# Side-chain changes in an antibody Fv against an FeoA-like domain

The target is the ferrous iron transporter FeoA-like domain-containing protein from Phycisphaerales.

Target sequence, whose residues carry no prefix: MVATESQQVYTVGVIVTEPTRTKPIRLTQLAQGQSARLDSSSLPDIQTEELRAMGLGPECELRVCKMGEPCIIWLGSGAGGCRIALAKKLADHLHVRPC

Starting Fv, with heavy (H:) and light (L:) chains each numbered sequentially: VH: QVQLVQSGAEVKKPGSSVKVSCKASGGSYGYNIFGWVRQAPGQGLEWVGSVIPVDGDANYARKFQGRVTITADKSSNIAYMELTSLRFEDTAVYYCARNSHKELSLGITRAEGGLSVWGQGTTVTVSS VL: QSALTQPPSASGSPGQSVTISCTGTYNDEEYFEFVSWYQQHAGKVPKLMIFEVSKRPSGVPDRFSGSKSGNTASLTVSGLQAEDEADYYCSSENEIGFIYVFGGGTKLTVL

Computed backbone of the complex, before any changes:
């Protein structure tokens, strides 16, 4: 009885369902104080590489310090992170997954 | 190199107002934040307020709210601080200062902390 | 609401090291991510010596170093020289560099 329910749930539930990830949104859709991780960039490679060199990537949490012109974000956790000011039009080309 | 040049010394009576200007020279492609810091005779540094010229957003120390207005004219690269209802304890040297930006490319700036560029100061004396 | 407390004075002999402390009065560790130190000689404008806890602007000698532990930031001046005699101020800033708090200052005397 439990084995029969577990086998059916096991077969269907495990294979069919995965946890839903948050959908990517534009960085400019975050509010002040929100955190996220980079999903994708449609900026030219040079600018994307400059941001990545400062720590903007999927492995690093960002936090919105100010949303506006400019957008100011904090990259990293604790001491040793850095602060970046972005023109709002460039921030629109960055897609992030909220934390 | 960016230089900040402030308007000249002022002697004012209690109850009046003063407006100090601060002109930035030297190119900048990043986003600047201008701060105003004062120093009374024999005393330490005290933050008055700051402005972000590109959008005009300003913030003030609590003790000055209601008496100070900080503005900027980004087309002329001039920031202003106006202090009203002057008191004897407002006698001080008023500095403008700004943070240093490390421009990486147009629209991307590493916004380093600290006030790295300072004006020469403007002495405001409040006396009867 | 945080205040920054510095000793009013410090001293050392040429060639020695001196450490100046800067302590927050609240449990405000977020502010101490952006601690800066300024040097001011008598009659001169302040000069930024350390930013973001431990970073030096170009032109500042490496005998000036900064650190932080908990609510206390420290400026260490090693290899003291006569021209290091000045007032030293710590400051902290909010995460966007828009709001500042200064310490009361420390007069450093080189003996």
């Amino acid at each position: 009885m439990v084995a029969t329910e577990s086998q059916q749930v096991y077969t269907v539930g495990v294979i069919v369902t995965e946890p839903t990830r948050t959908k990517p949104i534009r960085l400019t859709q975050l509010a002040q104080g929100q955190s996220a991780r980079l999903d994708s960039s449609s900026l030219p490679d040079i600018q994307t590489e400059e941001l990545r060199a400062m720590g903007l990537g999927p492995e690093c949490e960002l936090r919105v310090c100010k949303m506006g012109e400019p957008c100011i974000i904090w990259l990293g956790s604790g001491a040793g992170g850095c602060r970046i000011a972005l023109a709002k039009k460039l921030a629109d080309h960055l897609h992030v997954r909220p934390c | 190199q960016v230089q900040l040049v402030q308007s000249g010394a002022e002697v004012k009576k209690p109850g009046s107002s003063v407006k100090v200007s601060c002109k930035a020279s030297g190119g900048s492609y990043g986003y600047n934040i201008f701060g105003w810091v004062r120093q009374a005779p024999g005393q330490g540094l005290e933050w008055v307020g700051s402005v972000i010229p590109v959008d005009g957003d300003a913030n003030y120390a609590r003790k000055f709210q209601g008496r100070v207005t900080i503005t900027a004219d980004k087309s002329s690269n001039i920031a202003y601080m106006e202090l009203t209802s002057l008191r004897f304890e407002d006698t001080a040297v008023y500095y403008c200062a700004r943070n240093s930006h490390k421009e990486l490319s147009l629209g991307i700036t590493r916004a380093e902390g600290g006030l790295s560029v300072w004006g020469q100061g403007t002495t405001v004396t409040v006396s009867s | 609401q945080s205040a920054l407390t510095q000793p009013p004075s410090a001293s050392g002999s040429p060639g020695q090291s001196v450490t100046i402390s800067c302590t927050g009065t609240y449990n405000d560790e977020e502010y101490f991510e952006f601690v800066s130190w300024y040097q001011q000689h008598a009659g001169k404008v302040p000069k930024l010596m350390i930013f973001e806890v431990s970073k030096r602007p170009s032109g500042v000698p490496d005998r000036f170093s900064g650190s932080k532990s908990g609510n206390t930031a420290s400026l260490t001046v090693s290899g003291l020289q006569a021209e290091d005699e000045a007032d030293y101020y710590c400051s902290s800033e909010n995460e966007i560099g828009f709001i500042y708090v200064f310490g009361g200052g420390t007069k450093l005397t080189v003996l």

All structures and binding effects described here are computed, and however reasonable they look, none has been measured.

## 1. L:K55→Q

The change L:K55→Q, in CDR-L2, is predicted to be harmless. The lysine only grazes the target's loop residue G81, and glutamine finds no lasting partner, which suggests a peripheral position. The starting design remains the parent sequence.

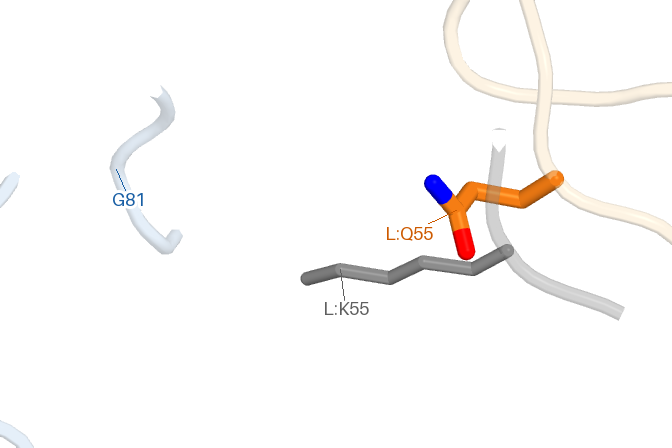
L:K55→Q near G81, with the old side chain in gray, the new one in orange and target residues in blue. Dashes in these pictures mark polar contacts in a single prediction; the discussion ignores those that don't recur across predictions.

## 2. H:G107→V

With H:G107→V in CDR-H3, computed binding goes down sharply. The backbone hydrogen bond to A87 survives and valine adds packing against A87 and L90, but H:S105 loses its hydrogen bond to E50. A branched side chain may displace the loop where glycine lets it lie close. The change is discarded.

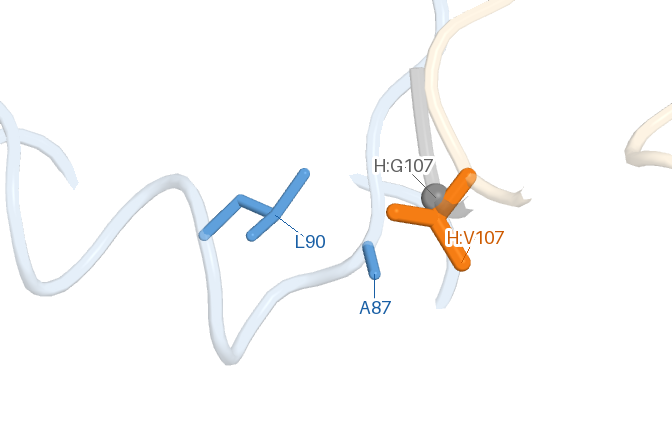
H:G107→V beside A87 and L90.

## 3. H:L104→Y, H:I108→W and H:E112→Y

Together, H:L104→Y, H:I108→W and H:E112→Y are predicted to impair binding. H:Y104 rests on M54 as leucine does, and H:Y112 gains a backbone hydrogen bond to R83. Isoleucine at H:108 fits among Q47, L51, L86 and L90, whereas tryptophan gives up Q47 and L90 and reaches M54. The indole may be too bulky for this largely hydrophobic patch, though its effect is not isolated. None of the three is kept.

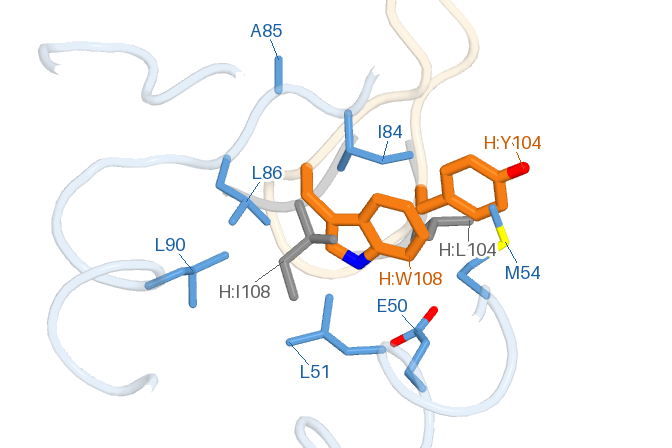
H:I108→W and H:L104→Y with L51, M54, L86 and L90.

## 4. H:V54→Y

H:V54→Y, in CDR-H2, leaves computed binding about level. Both side chains lie against the loop residue E69, and the larger ring gains no further partner. Valine stays.

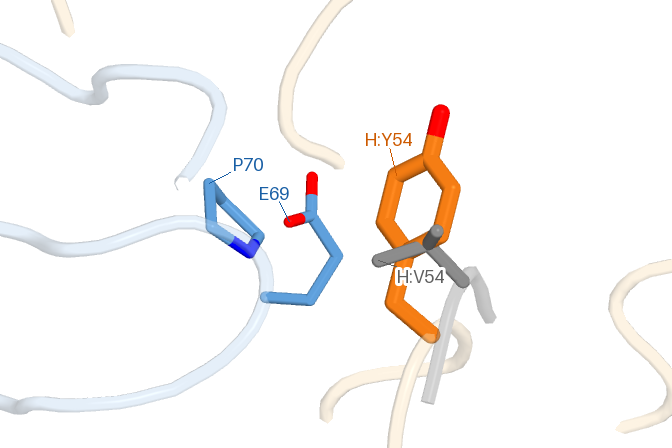
H:V54→Y next to E69 and P70.

## 5. H:Y31→N, H:G113→A and L:K55→L

The predicted effect of combining H:Y31→N, H:G113→A and L:K55→L is negative. In CDR-H1, the tyrosine hydrogen-bonds to E69 and covers E69, P70, A85, L86 and A87, while asparagine retains only P70. The other two positions are hardly in contact, yet CDR-H3 loses interactions with E50, C82 and R83. The cost cannot be assigned to one change, and the parent sequence stands.

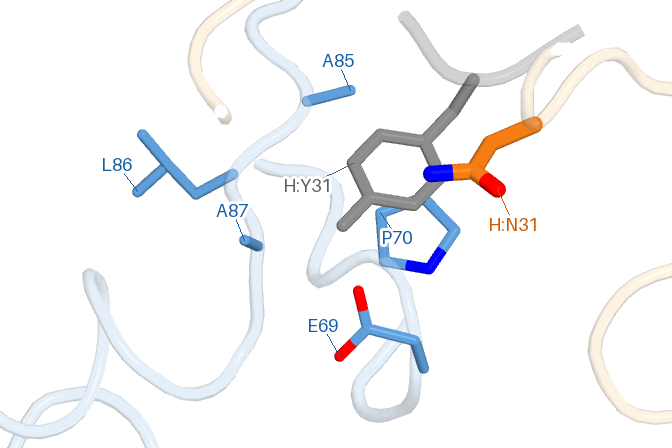
H:Y31→N with E69, P70, A85, L86 and A87.

## 6. L:E95→P

L:E95→P, in CDR-L3, is predicted to improve binding. Glutamate forms a salt bridge with R63, touches C65 and makes a backbone hydrogen bond to R83. Proline trades these for packing on the strand residue W74. L:E33 also meets W74, L:I96 shifts from K66 and I72 toward R63, and H:D55 gains a hydrogen bond to the E69 backbone. A stiffer loop with a nonpolar ring against the indole plausibly outweighs the lost ion pair. This design becomes the parent sequence.

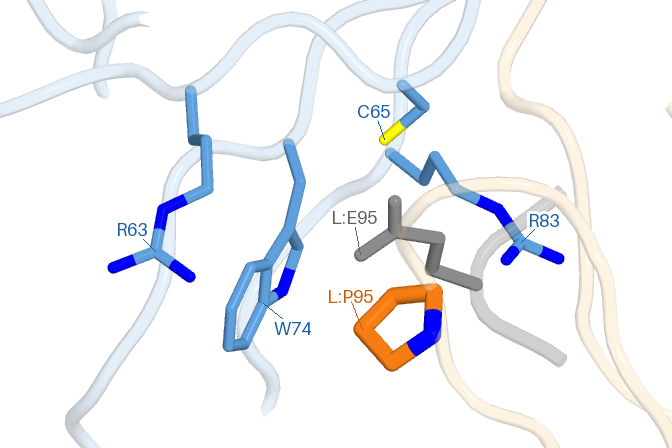
L:E95→P among R63, C65, W74 and R83.

## 7. H:T109→V

Computed binding barely moves with H:T109→V. Valine adds packing on A85, but both residues make the same backbone hydrogen bond to it, which probably matters more than the side chain. Threonine is retained.

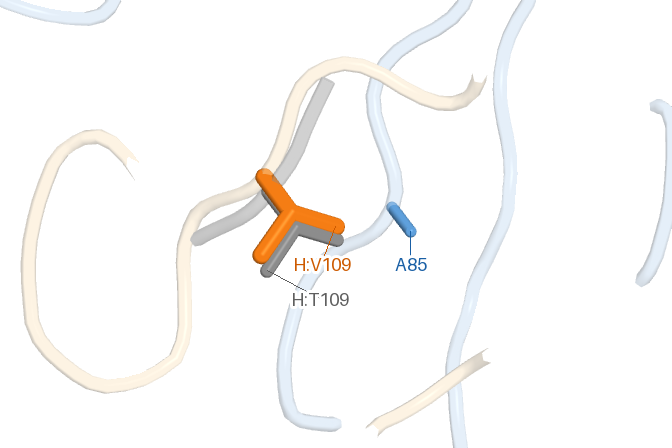
H:T109→V against A85.

## 8. L:E33→L

In CDR-L1, L:E33→L is predicted to be neutral. Leucine leans on W74 as glutamate does, so this contact seems indifferent to charge. Elsewhere, H:D57 exchanges a salt bridge with K66 for simple packing. The change is not adopted.

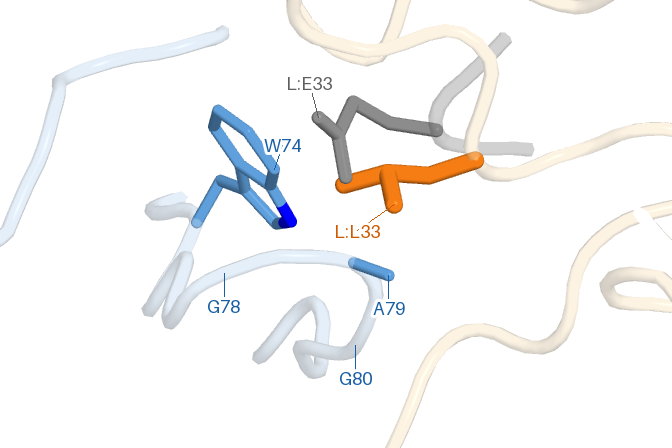
L:E33→L near W74 and G78 to G80.

## 9. H:R110→Q

H:R110→Q is predicted to stabilize the complex. Arginine packs on C82, whereas glutamine touches both C82 and the helix residue M54. A shorter, uncharged side chain may settle more easily between these sulfur-containing residues, and it removes a positive charge near R83. Glutamine joins the parent sequence.

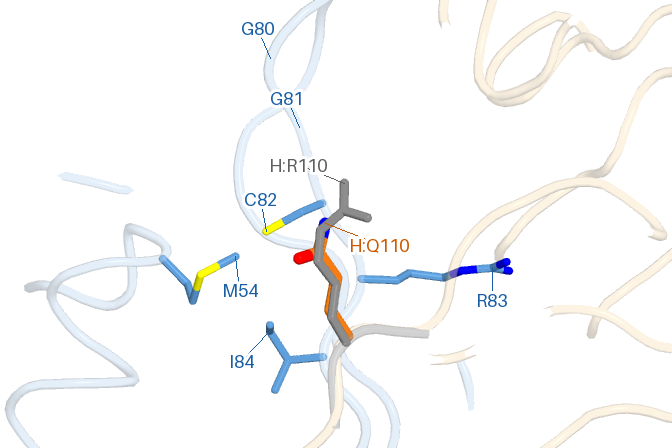
H:R110→Q with M54, C82 and R83.

## 10. H:L106→I, H:T109→A and H:A111→V

Computed binding goes up when H:L106→I, H:T109→A and H:A111→V are made together. H:106 still only brushes Q47 and L90, and H:A109 preserves the backbone bond to A85. H:V111 keeps the backbone bond and packing with R83 while extending to I72 and A85, the latter no longer touched by H:Y31. Better filling of this strand surface is a likely explanation, although valine is not tested alone. All three changes are carried forward.

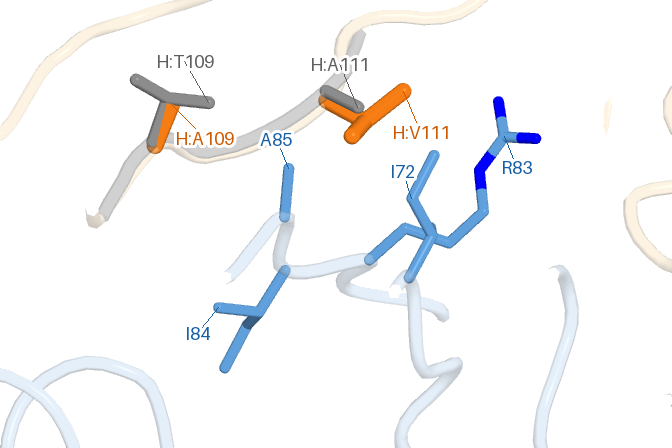
H:A111→V and H:T109→A along I72, R83, I84 and A85.

## 11. H:G107→S, H:Q110→S and L:G97→A

The set H:G107→S, H:Q110→S and L:G97→A is predicted to be harmful. H:S107 presses on L90 and the bond from H:S105 to E50 disappears, as with valine in round 2, again suggesting little room for a side chain. H:S110 scarcely reaches M54 or C82, and L:A97 lacks the backbone hydrogen bond that glycine makes to C65. Any of these could contribute, and the set is dropped.

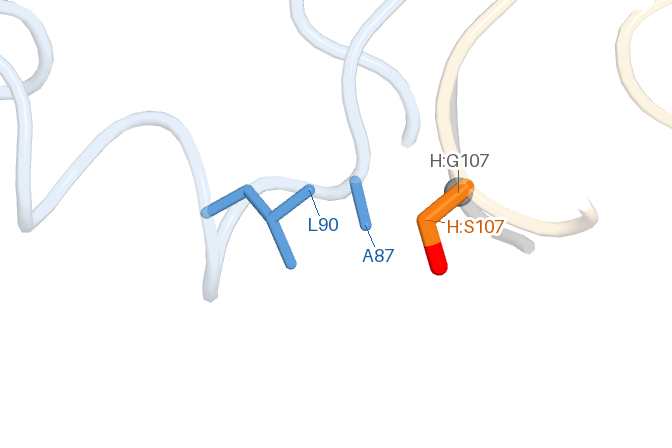
H:G107→S beside A87 and L90.

## 12. H:Q110→M

H:Q110→M has no clear predicted effect. Methionine spans M54 and C82 just as glutamine does, which suggests that the site wants an uncharged side chain of this length and does not need the amide. Glutamine remains.

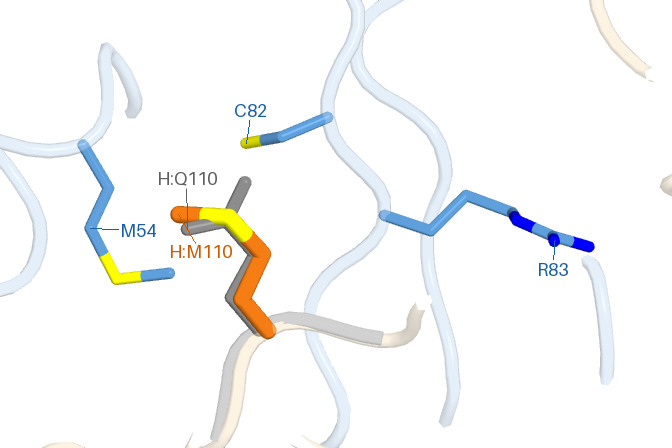
H:Q110→M with M54, C82 and R83.

## 13. L:E33→D

Shortening the side chain through L:E33→D is predicted to be harmless. Aspartate largely withdraws from W74, but L:Y31 packs there instead and may compensate. The parent sequence is unchanged.

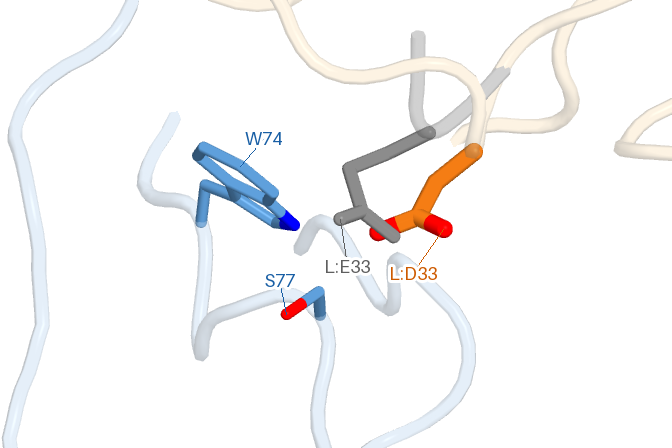
L:E33→D near W74 and S77.

## 14. H:Y31→E

After H:Y31→E, computed binding is much as before. Glutamate keeps the P70 contact but replaces the hydrogen bond to E69 with a nearby like charge, and L:G97 loses its bond to C65. The contacts do not explain this tolerance, but it cautions against blaming round 5 on the loss of tyrosine alone. The change is not kept.

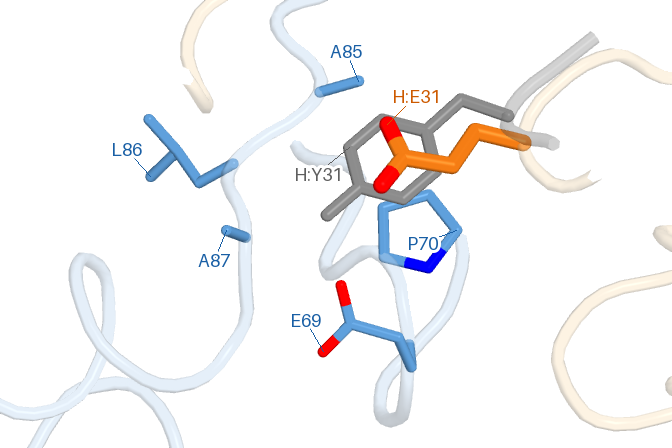
H:Y31→E with E69, P70 and A85 to A87.

## 15. H:V111→I

The predicted effect of H:V111→I is negligible. Isoleucine holds the backbone bond to R83 and packs on R83 and A85, though it loses I72. Either β-branched residue appears to suit this strand, and valine stays.

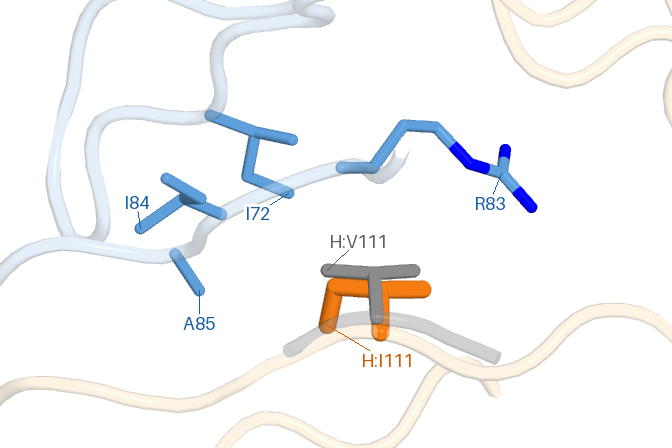
H:V111→I against I72, R83, I84 and A85.

## 16. H:G113→S, L:E93→D and L:I96→V

H:G113→S, L:E93→D and L:I96→V are jointly predicted to be neutral. H:113 remains marginal, L:D93 maintains the salt bridge with R83, and L:V96 keeps R63 and C65 while releasing Q32. These conservative changes seem to preserve the main interactions, and the parent sequence is retained.

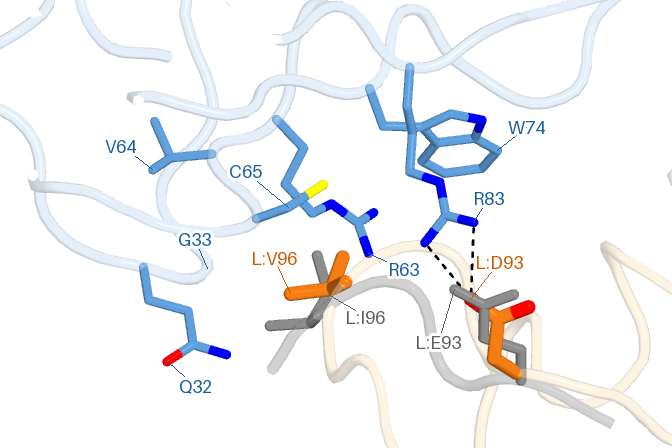
L:I96→V and L:E93→D with Q32, R63, C65, W74 and R83.

## 17. H:D55→E, H:G113→A and L:F34→N

Combined, H:D55→E, H:G113→A and L:F34→N are predicted to destabilize the complex severely. H:E55 keeps the salt bridge with K66 and the bond to the E69 backbone, and H:A113 hardly touches R83. The clearest difference is at L:34, where phenylalanine packs on W74, G81 and R83 but asparagine makes only glancing contact. CDR-L3 also loses interactions with W74, R63 and C65. The missing ring is the likeliest cause, though H:G113→A, shared with round 5, cannot be excluded. The changes are discarded.

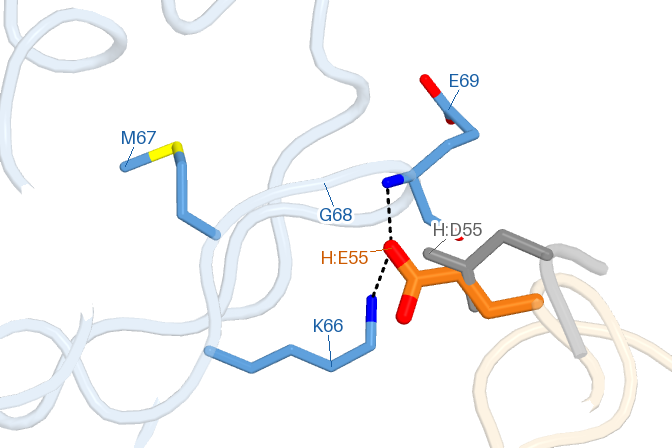
H:D55→E beside K66, M67, G68 and E69.

## The final design and what the target favors

The best design comes from round 10 and carries H:L106→I, H:T109→A, H:R110→Q, H:A111→V and L:E95→P. It is predicted to bind far better than the starting Fv, with a confidently modelled interface.

Final sequence: VH: QVQLVQSGAEVKKPGSSVKVSCKASGGSYGYNIFGWVRQAPGQGLEWVGSVIPVDGDANYARKFQGRVTITADKSSNIAYMELTSLRFEDTAVYYCARNSHKELSIGIAQVEGGLSVWGQGTTVTVSS VL: QSALTQPPSASGSPGQSVTISCTGTYNDEEYFEFVSWYQQHAGKVPKLMIFEVSKRPSGVPDRFSGSKSGNTASLTVSGLQAEDEADYYCSSENPIGFIYVFGGGTKLTVL

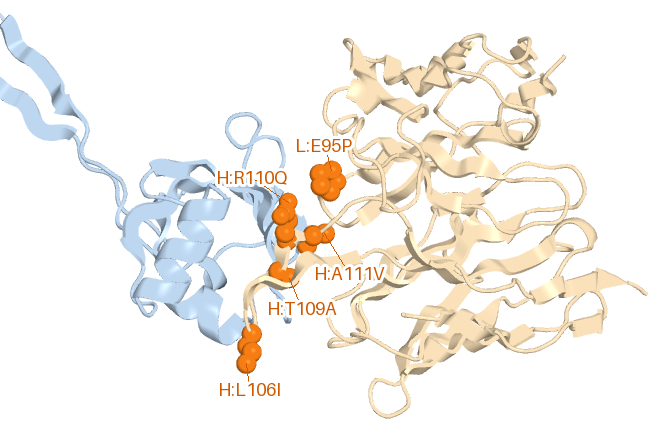
The final complex, with the target in pale blue, the binder in pale orange and side chains that differ from the start as orange spheres.

The predictions favor a CDR-H3 that runs along the target's strand, with backbone hydrogen bonds from H:107, H:109 and H:111 to A87, A85 and R83. They favor glycine at H:107, isoleucine at H:108 against L51, L86 and L90, glutamine or methionine at H:110 between M54 and C82, and valine or isoleucine at H:111.

Around W74, the preferred residues are proline at L:95 and, less certainly, phenylalanine at L:34. Acidic side chains at L:93 and H:55 pair with R83 and K66 in the model, while L:33, L:55, H:31, H:54 and H:109 tolerate some variation.

The predictions argue against adding a side chain at H:107 and against restoring arginine at H:110 or glutamate at L:95. Tryptophan at H:108, serine at H:110, asparagine at L:34 and alanine at L:97 or H:113 also warrant caution, although each appears only alongside other changes.